The target was a DUF6894 domain-containing protein from Lichenibacterium.

Target sequence: MPRYFFHRTDGDFDPDREGTELPNLNAARLEAIRYAAETVKDSPDQIWSSTPFRIEVSDDTGMLLSTVIILEIEAPAARGLRGSQVPDFAGR

Starting minibinder sequence: SFDGLSPKDKKKAIILKLKIELQQNVINKLFQVYKSTEASLIKVINSNDGKSKETKEANKQHYRDLMALATRLMIKAAIKKVALQIEYAKVM

Co-folded model of the target and the binder:
Amino acid sequence: MPRYFFHRTDGDFDPDREGTELPNLNAARLEAIRYAAETVKDSPDQIWSSTPFRIEVSDDTGMLLSTVIILEIEAPAARGLRGSQVPDFAGR
Amino acid sequence: SFDGLSPKDKKKAIILKLKIELQQNVINKLFQVYKSTEASLIKVINSNDGKSKETKEANKQHYRDLMALATRLMIKAAIKKVALQIEYAKVM
């Protein structure tokens, strides 16, 4: 089976030097999604970094095959729930 | 300031402002994706890591495609934002 590598990028580069044997690219794409979800599950606040969370899939030649990005986007109404005053839209 | 608006129109204006700000937050996050992938592209351009010319060119194209995707999604969000700004102006 082909070997795929799952690299993490979120400010620092964390290469996968071991890799995982999987039957095909679609299996590797699904594994990247699972890996991203488990990584974020363990430390969900990392999503709040100014550098987006990415998992990059490569083959044994280092060719990039897929990228998974996880974004969380705060709705403006949440500022009021953090004890912030209601946004003032006048004149802005 | 929402001074001079009926309670119904004030509520409508506040909701529209929140929707406009949400689209701006979408744009800002996609811009972070654009810049992060641009930084990765620059690293590939400047790399001397033994990867083949074919692999290096494929990896550059992958990052260009991610930058293009972020750009298209930012444009989509910007169009939604403008449509909401037009609706906001009708209320004010």

All structures and outcomes described here were predicted by computation, and none was measured in an experiment.

The first candidate made three mutations in the binder's first helix: Lys17Leu, Glu21Asp and Leu22Val. Lys17 had no lasting target contact, Glu21 and Leu22 lay against target Pro76, and Glu21 formed a salt bridge with target Arg79. Predicted binding was weaker than for the starting design, which remained the running best. Leu17 only grazed Arg79 and Val22 still met Pro76, while Asp21 touched Arg79 without the salt bridge. Aspartate, one carbon shorter than glutamate, may have lacked the reach.

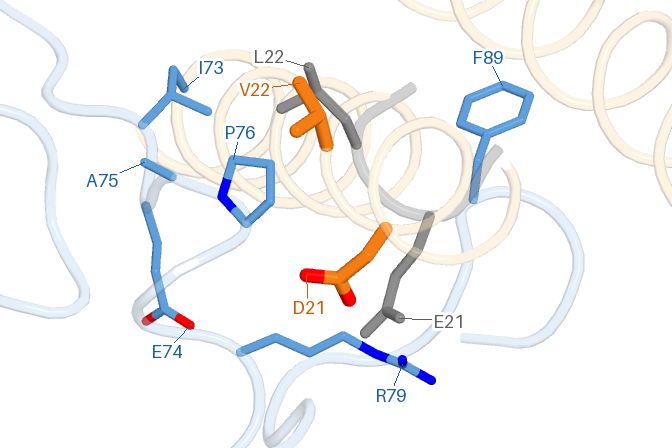
Leu22Val and Glu21Asp near target Pro76 and Arg79, with old side chains in gray, new ones in orange and target residues in blue. Only one of the repeated predictions is pictured each time, with dashes for its possible hydrogen bonds; only those that persist from model to model count as bonds in the text.

The second candidate paired Leu18Ile in the first helix with Tyr63Glu in the second. Leu18 had touched target Pro76 and Phe89, while Tyr63 had rested on target Glu56 and Leu64 and hydrogen-bonded to Glu56. It was predicted to bind worse. Ile18 kept the same partners. Glu63 formed a salt bridge with target Arg54 but sat near the negative Glu56, and binder Leu22, Gln32 and Ser36 lost contacts. Repulsion and lost packing probably outweighed the new bridge.

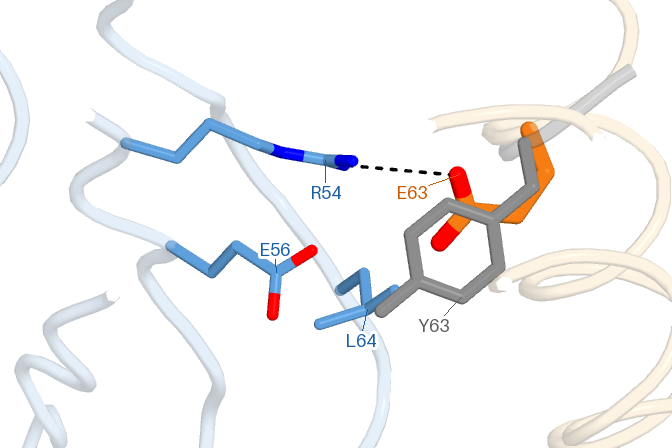
Tyr63Glu beside target Arg54, Glu56 and Leu64.

Next came Thr37Ile alone, at a first-helix position that had only brushed Arg54 on a target strand. Predicted affinity was higher, and this candidate became the running best. Ile37 packed against Arg54. Arginine has a hydrocarbon stretch below its charged tip, and the larger, nonpolar isoleucine probably covered it better than threonine had.

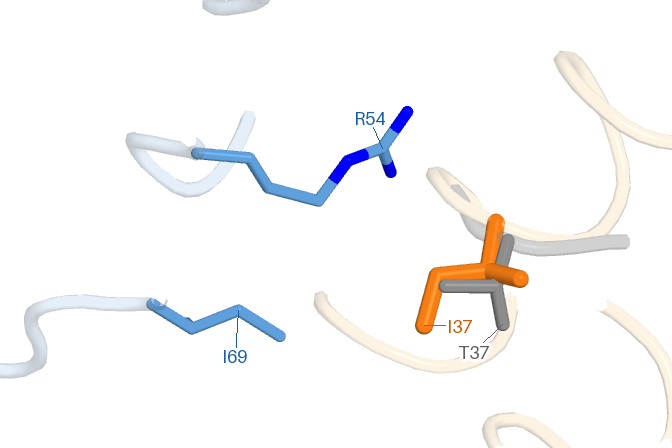
Thr37Ile with target Arg54 and Ile69.

The fourth candidate combined Ile37Arg with Asn59Leu. Ile37 had leaned on target Arg54, while Asn59, in the second helix, had hydrogen-bonded to the backbone of target Gly62 and Leu64 and packed against Leu64. It was a far poorer predicted binder. It could not be placed reliably on the target, so its contacts were unknown. Either a positive charge beside Arg54 or leucine's inability to make side-chain hydrogen bonds could have been responsible.

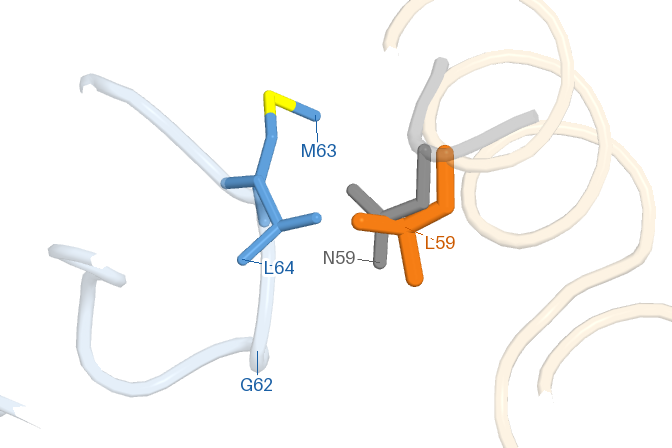
Asn59Leu laid onto the earlier design's pose, beside target Gly62, Met63 and Leu64.

Gln32Lys and Ile37Val followed, both in the first helix. Gln32 had touched target Ser50 and Pro52, and Ile37 had touched target Arg54. Predicted binding was about the same, and neither mutation was kept. Lys32 retained Pro52, Val37 retained Arg54, and binder Lys29 gained a hydrogen bond to the backbone of target Glu72. Valine, also branched and nonpolar, seemed an adequate substitute for isoleucine.

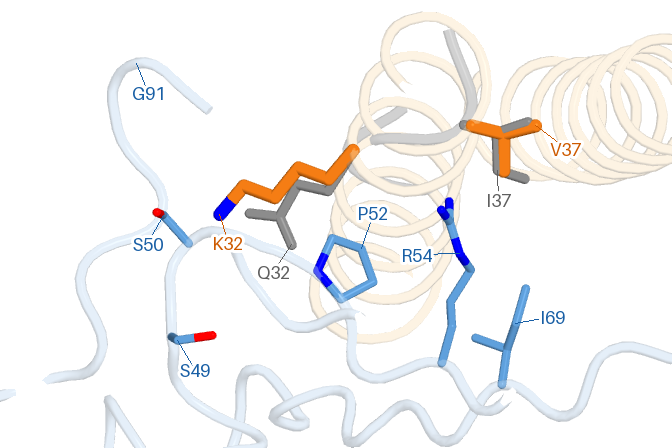
Gln32Lys and Ile37Val near target Ser50, Pro52 and Arg54.

The sixth candidate altered the middle of the first helix with Asn25Tyr, Lys29Trp and Val33Asn. Asn25 had hydrogen-bonded to the backbone of target Glu74, Lys29 had lain on target Ile73, and Val33 had nestled among target Pro52, Ile69 and Leu71. Predicted affinity was far lower, and no dependable arrangement of the complex emerged. A polar asparagine may have suited that nonpolar patch poorly, or the new rings may have crowded the target loop.

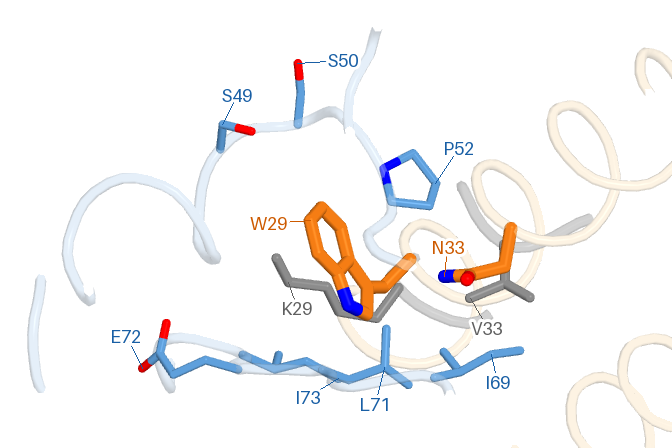
Lys29Trp and Val33Asn with target Pro52, Ile69, Leu71 and Ile73.

Gln85Glu was then tried alone, late in the second helix, where Gln85 had no persistent target contact. Predicted affinity was essentially unchanged, and the running best stood. Glu85 found no partner either, which probably explained why the added charge mattered so little.

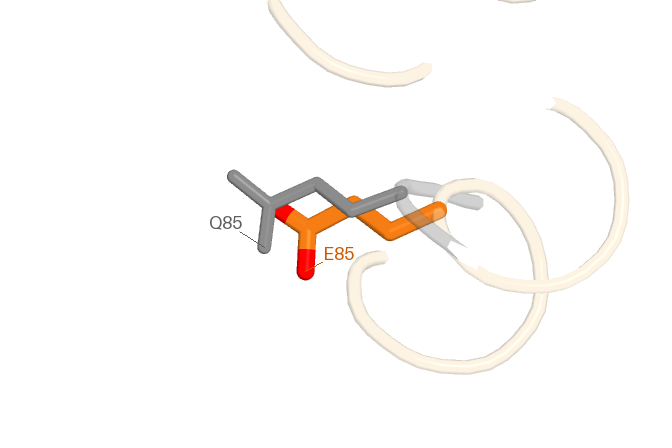
Gln85Glu, with no target residue close enough to be drawn.

The eighth candidate carried Leu22Tyr and Lys29Glu, at first-helix positions that had touched target Pro76 and Ile73, respectively. It was a poorer predicted binder than the running best. Tyr22 kept Pro76 and reached target Ala75, while Glu29 kept Ile73 and formed a salt bridge with target Arg92. These apparent gains did not explain the result.

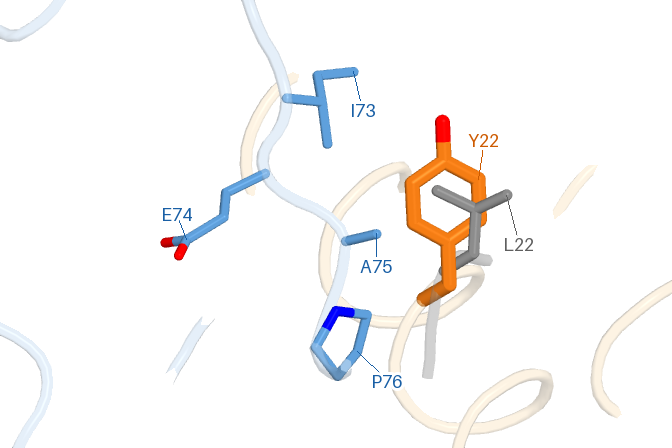
Leu22Tyr beside target Ile73, Ala75 and Pro76.

Asn59Ser and Leu66Ser came next, in the second helix. Asn59 had bonded to the backbone of target Gly62 and Leu64, and Leu66 had rested on target Thr67. Predicted binding was far weaker, with no trustworthy placement of the binder. Serine may have been too short to replace either the asparagine's hydrogen bonds or the leucine's packing, though the two effects could not be separated.

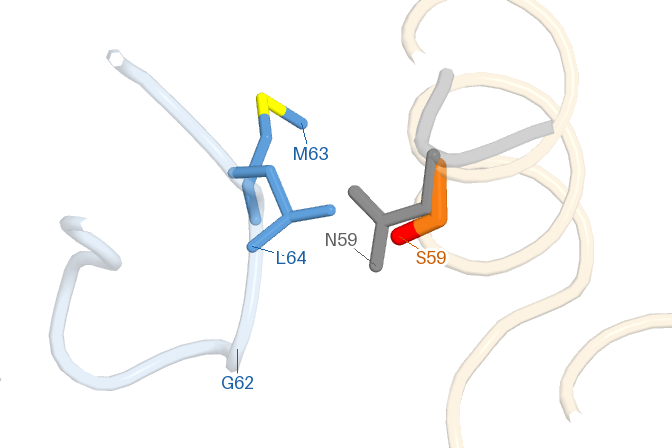
Asn59Ser laid onto the earlier design's pose, near target Gly62, Met63 and Leu64.

The tenth candidate joined Lys29Ala in the first helix to Ala58His and Tyr63Phe in the second. Lys29 had touched target Ile73, Ala58 target Met63, and Tyr63 target Glu56 and Leu64. It was predicted to bind about as well as the running best and was set aside. All that packing survived. His58 added a hydrogen bond to the Leu64 backbone, while Phe63, lacking a hydroxyl, lost the bond to Glu56. These changes may have been minor, or may have cancelled out.

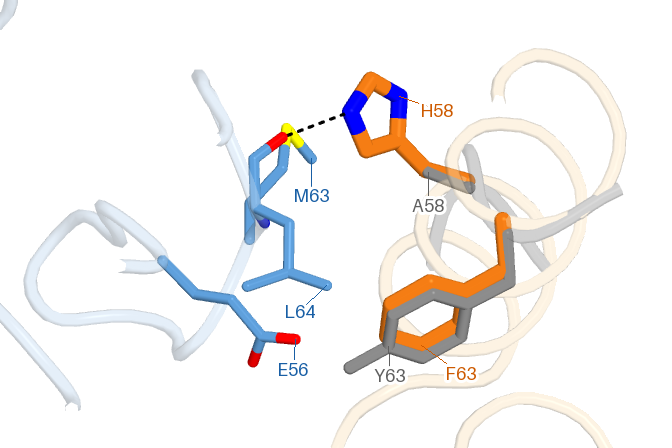
Tyr63Phe and Ala58His with target Glu56, Met63 and Leu64.

The next candidate carried Asn25Arg, Gln32Ala and Gln85Glu. Asn25 had bonded to the backbone of target Glu74, Gln32 had touched target Ser50 and Pro52, and Gln85 had lain outside the interface. It was predicted to bind better, and all three mutations joined Thr37Ile in the running best. Arg25 kept the backbone bond, added a salt bridge with Glu74 and packed against target Pro76, although it approached the positive target Arg79. Ala32 retained Pro52, Glu85 stayed unengaged, and binder Lys29 bonded to the backbone of target Glu72. Arg25 was the likeliest contributor, but its effect was not isolated.

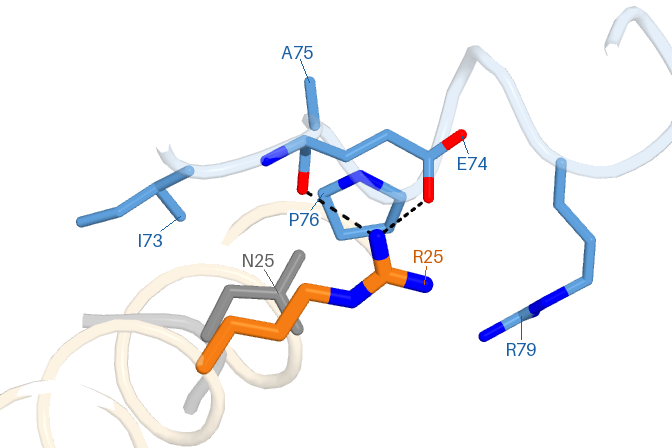
Asn25Arg beside target Glu74, Pro76 and Arg79.

The twelfth candidate made Ala32Lys, Val33Gln and Thr55Val. Ala32 had touched target Pro52, Val33 had sat among target Pro52, Ile69 and Leu71, and Thr55, in the second helix, had met target Gly62 and Met63. Predicted affinity was lower. Lys32 moved to target Ser50, and Val55 kept the old contacts. Gln33 reached target Arg54 and bonded to the backbone of target Phe53 but left Leu71, while binder Ser36 lost its backbone hydrogen bond with Arg54. Since Lys32 had been tolerated earlier, the polar glutamine in a nonpolar patch seemed the likeliest cause.

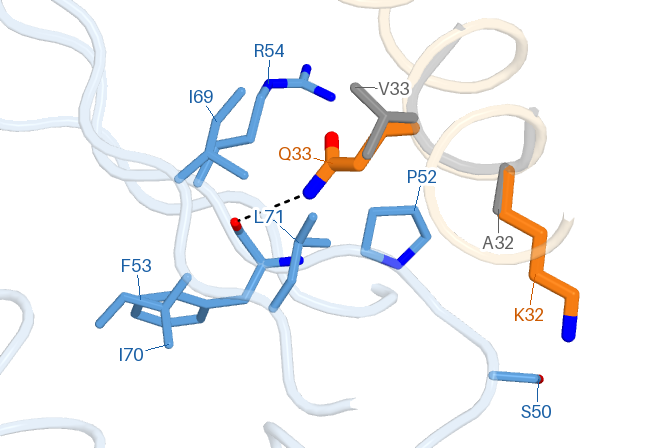
Val33Gln and Ala32Lys among target Ser50, Pro52, Phe53, Ile69 and Leu71.

Lys17Ala and Leu22Phe were then made in the first helix. Lys17 had no regular partner, and Leu22 had rested on target Pro76. Predicted binding was stronger, and both mutations were carried into the running best. Ala17 stayed out of contact, while Phe22 spanned target Ile73 and Pro76. The broad ring probably covered more nonpolar surface, although alanine, which favors helices, may also have helped.

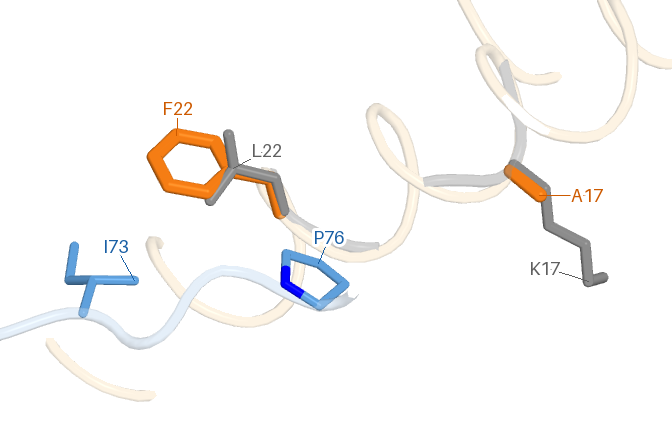
Leu22Phe and Lys17Ala with target Ile73 and Pro76.

The fourteenth candidate combined Ser40Gly in the first helix with Thr55His and Asn59Ile in the second. Ser40 had hydrogen-bonded to target Arg54, Thr55 had touched target Gly62 and Met63, and Asn59 had bonded to the backbone of that same loop. It was predicted to bind far worse. Gly40 lost contact, and binder Ser36 lost its backbone bond with Arg54. Ile59 packed against target Met63 and Leu64 without hydrogen bonds. New bonds from binder His55 and Lys51 to the backbone of target Thr61 apparently could not make up for these losses.

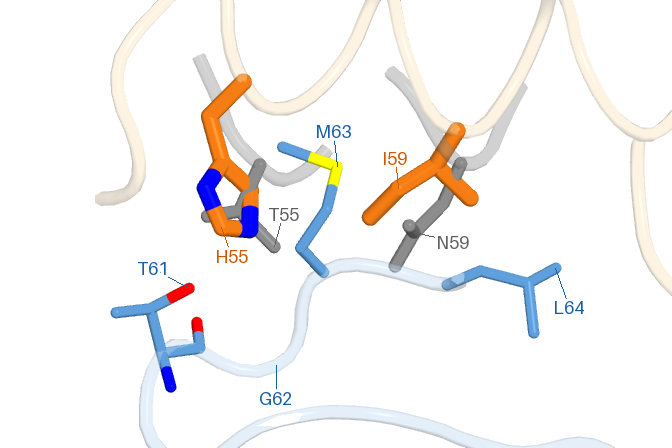
Thr55His and Asn59Ile beside target Thr61, Gly62, Met63 and Leu64.

Arg25Ile and Ala32Lys followed. Arg25 had held target Glu74 by both backbone and side chain and touched target Pro76, while Ala32 had met target Pro52. The result was a far poorer predicted binder. Ile25 kept only Pro76 and Lys32 stayed on Pro52, but the binder shifted and its Phe22 came away from target Ile73. Losing the polar hold on Glu74 was the probable cause.

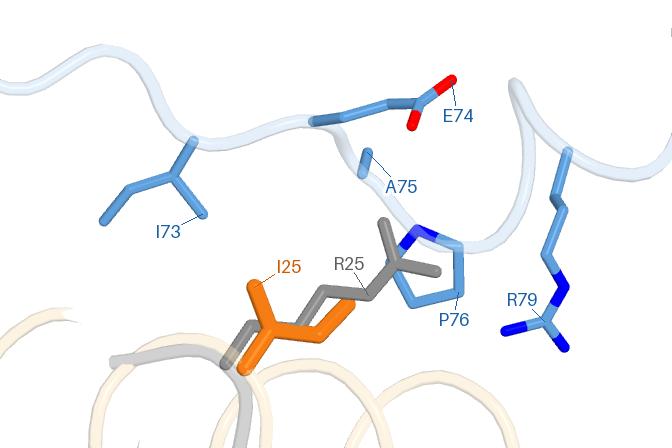
Arg25Ile near target Ile73, Glu74 and Pro76.

The sixteenth candidate made only Arg25Tyr, replacing the side chain that had bonded to target Glu74 while lying near target Arg79 and Arg82. Predicted binding was weaker. Tyr25 packed against target Glu74 and Pro76 and hydrogen-bonded to Arg79, but the salt bridge and backbone bond to Glu74 were gone. Those interactions seemed to be worth more than relief from the nearby positive charges.

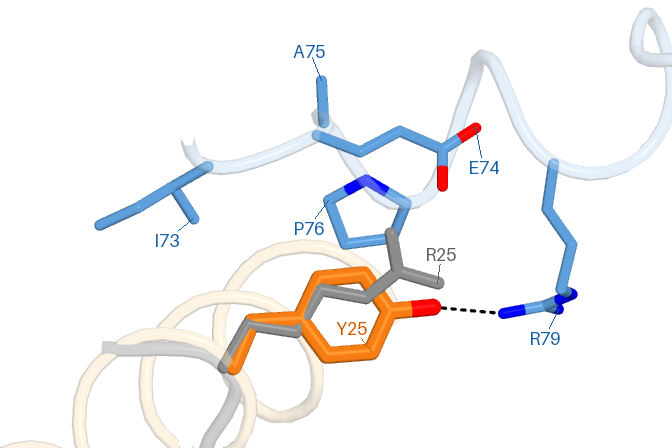
Arg25Tyr with target Glu74, Pro76 and Arg79.

Another candidate brought together Arg25Gly, Ala32Leu and Ala58Leu. Arg25 had engaged target Glu74 and Pro76, Ala32 target Pro52, and Ala58 target Met63. Predicted affinity was far lower. The leucines kept the alanines' partners, but Gly25 merely skimmed target Ile73, and binder Thr55 lost contact with target Gly62. Glycine removed the hold on Glu74 and may also have loosened the helix.

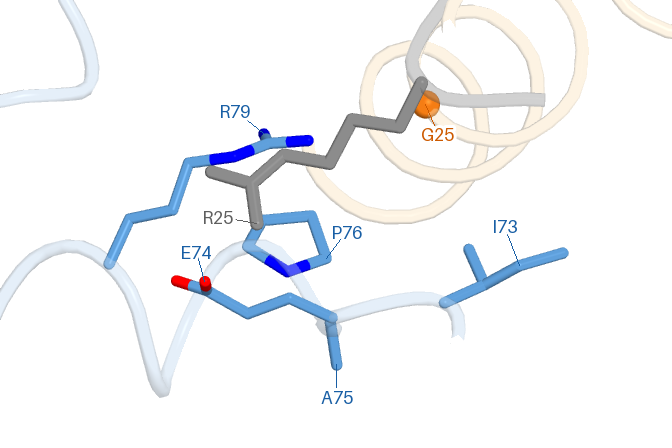
Arg25Gly beside target Ile73, Glu74 and Pro76.

The best design overall was the thirteenth candidate, carrying Lys17Ala, Leu22Phe, Asn25Arg, Gln32Ala, Thr37Ile and Gln85Glu. It was predicted to bind far better than the starting design, and its interface was modelled with confidence.

Final sequence: SFDGLSPKDKKKAIILALKIEFQQRVINKLFAVYKSIEASLIKVINSNDGKSKETKEANKQHYRDLMALATRLMIKAAIKKVALEIEYAKVM

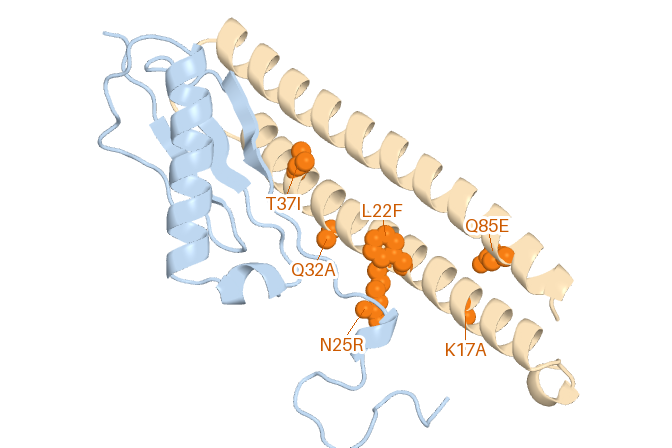
The whole final complex, with the target in pale blue, the binder in pale orange and side chains that differ from the start as orange spheres.

The predictions favored a binder that combined nonpolar packing with hydrogen bonds to the backbone of the target's loops. In the first helix, this meant Leu18 and Phe22 around target Pro76, Glu21 reaching target Arg79, and Arg25 holding target Glu74. Further along, it meant nonpolar Val33 among target Pro52, Ile69 and Leu71, and a branched nonpolar residue at position 37 against target Arg54, with Ser36 and Ser40 supplying hydrogen bonds. In the second helix, the favored designs kept Asn59 on the backbone of target Gly62 and Leu64, an aromatic ring at position 63 over target Glu56 and Leu64, and His62 and Leu66 at target Thr67. Binder positions 32 and 85 were more permissive.

The predictions argued against giving up the bonds from position 25 to target Glu74. They also disfavored candidates that replaced Asn59, put a polar residue at position 33, shortened Glu21 or set a negative charge beside target Glu56, although each of those changes was seen only alongside other mutations.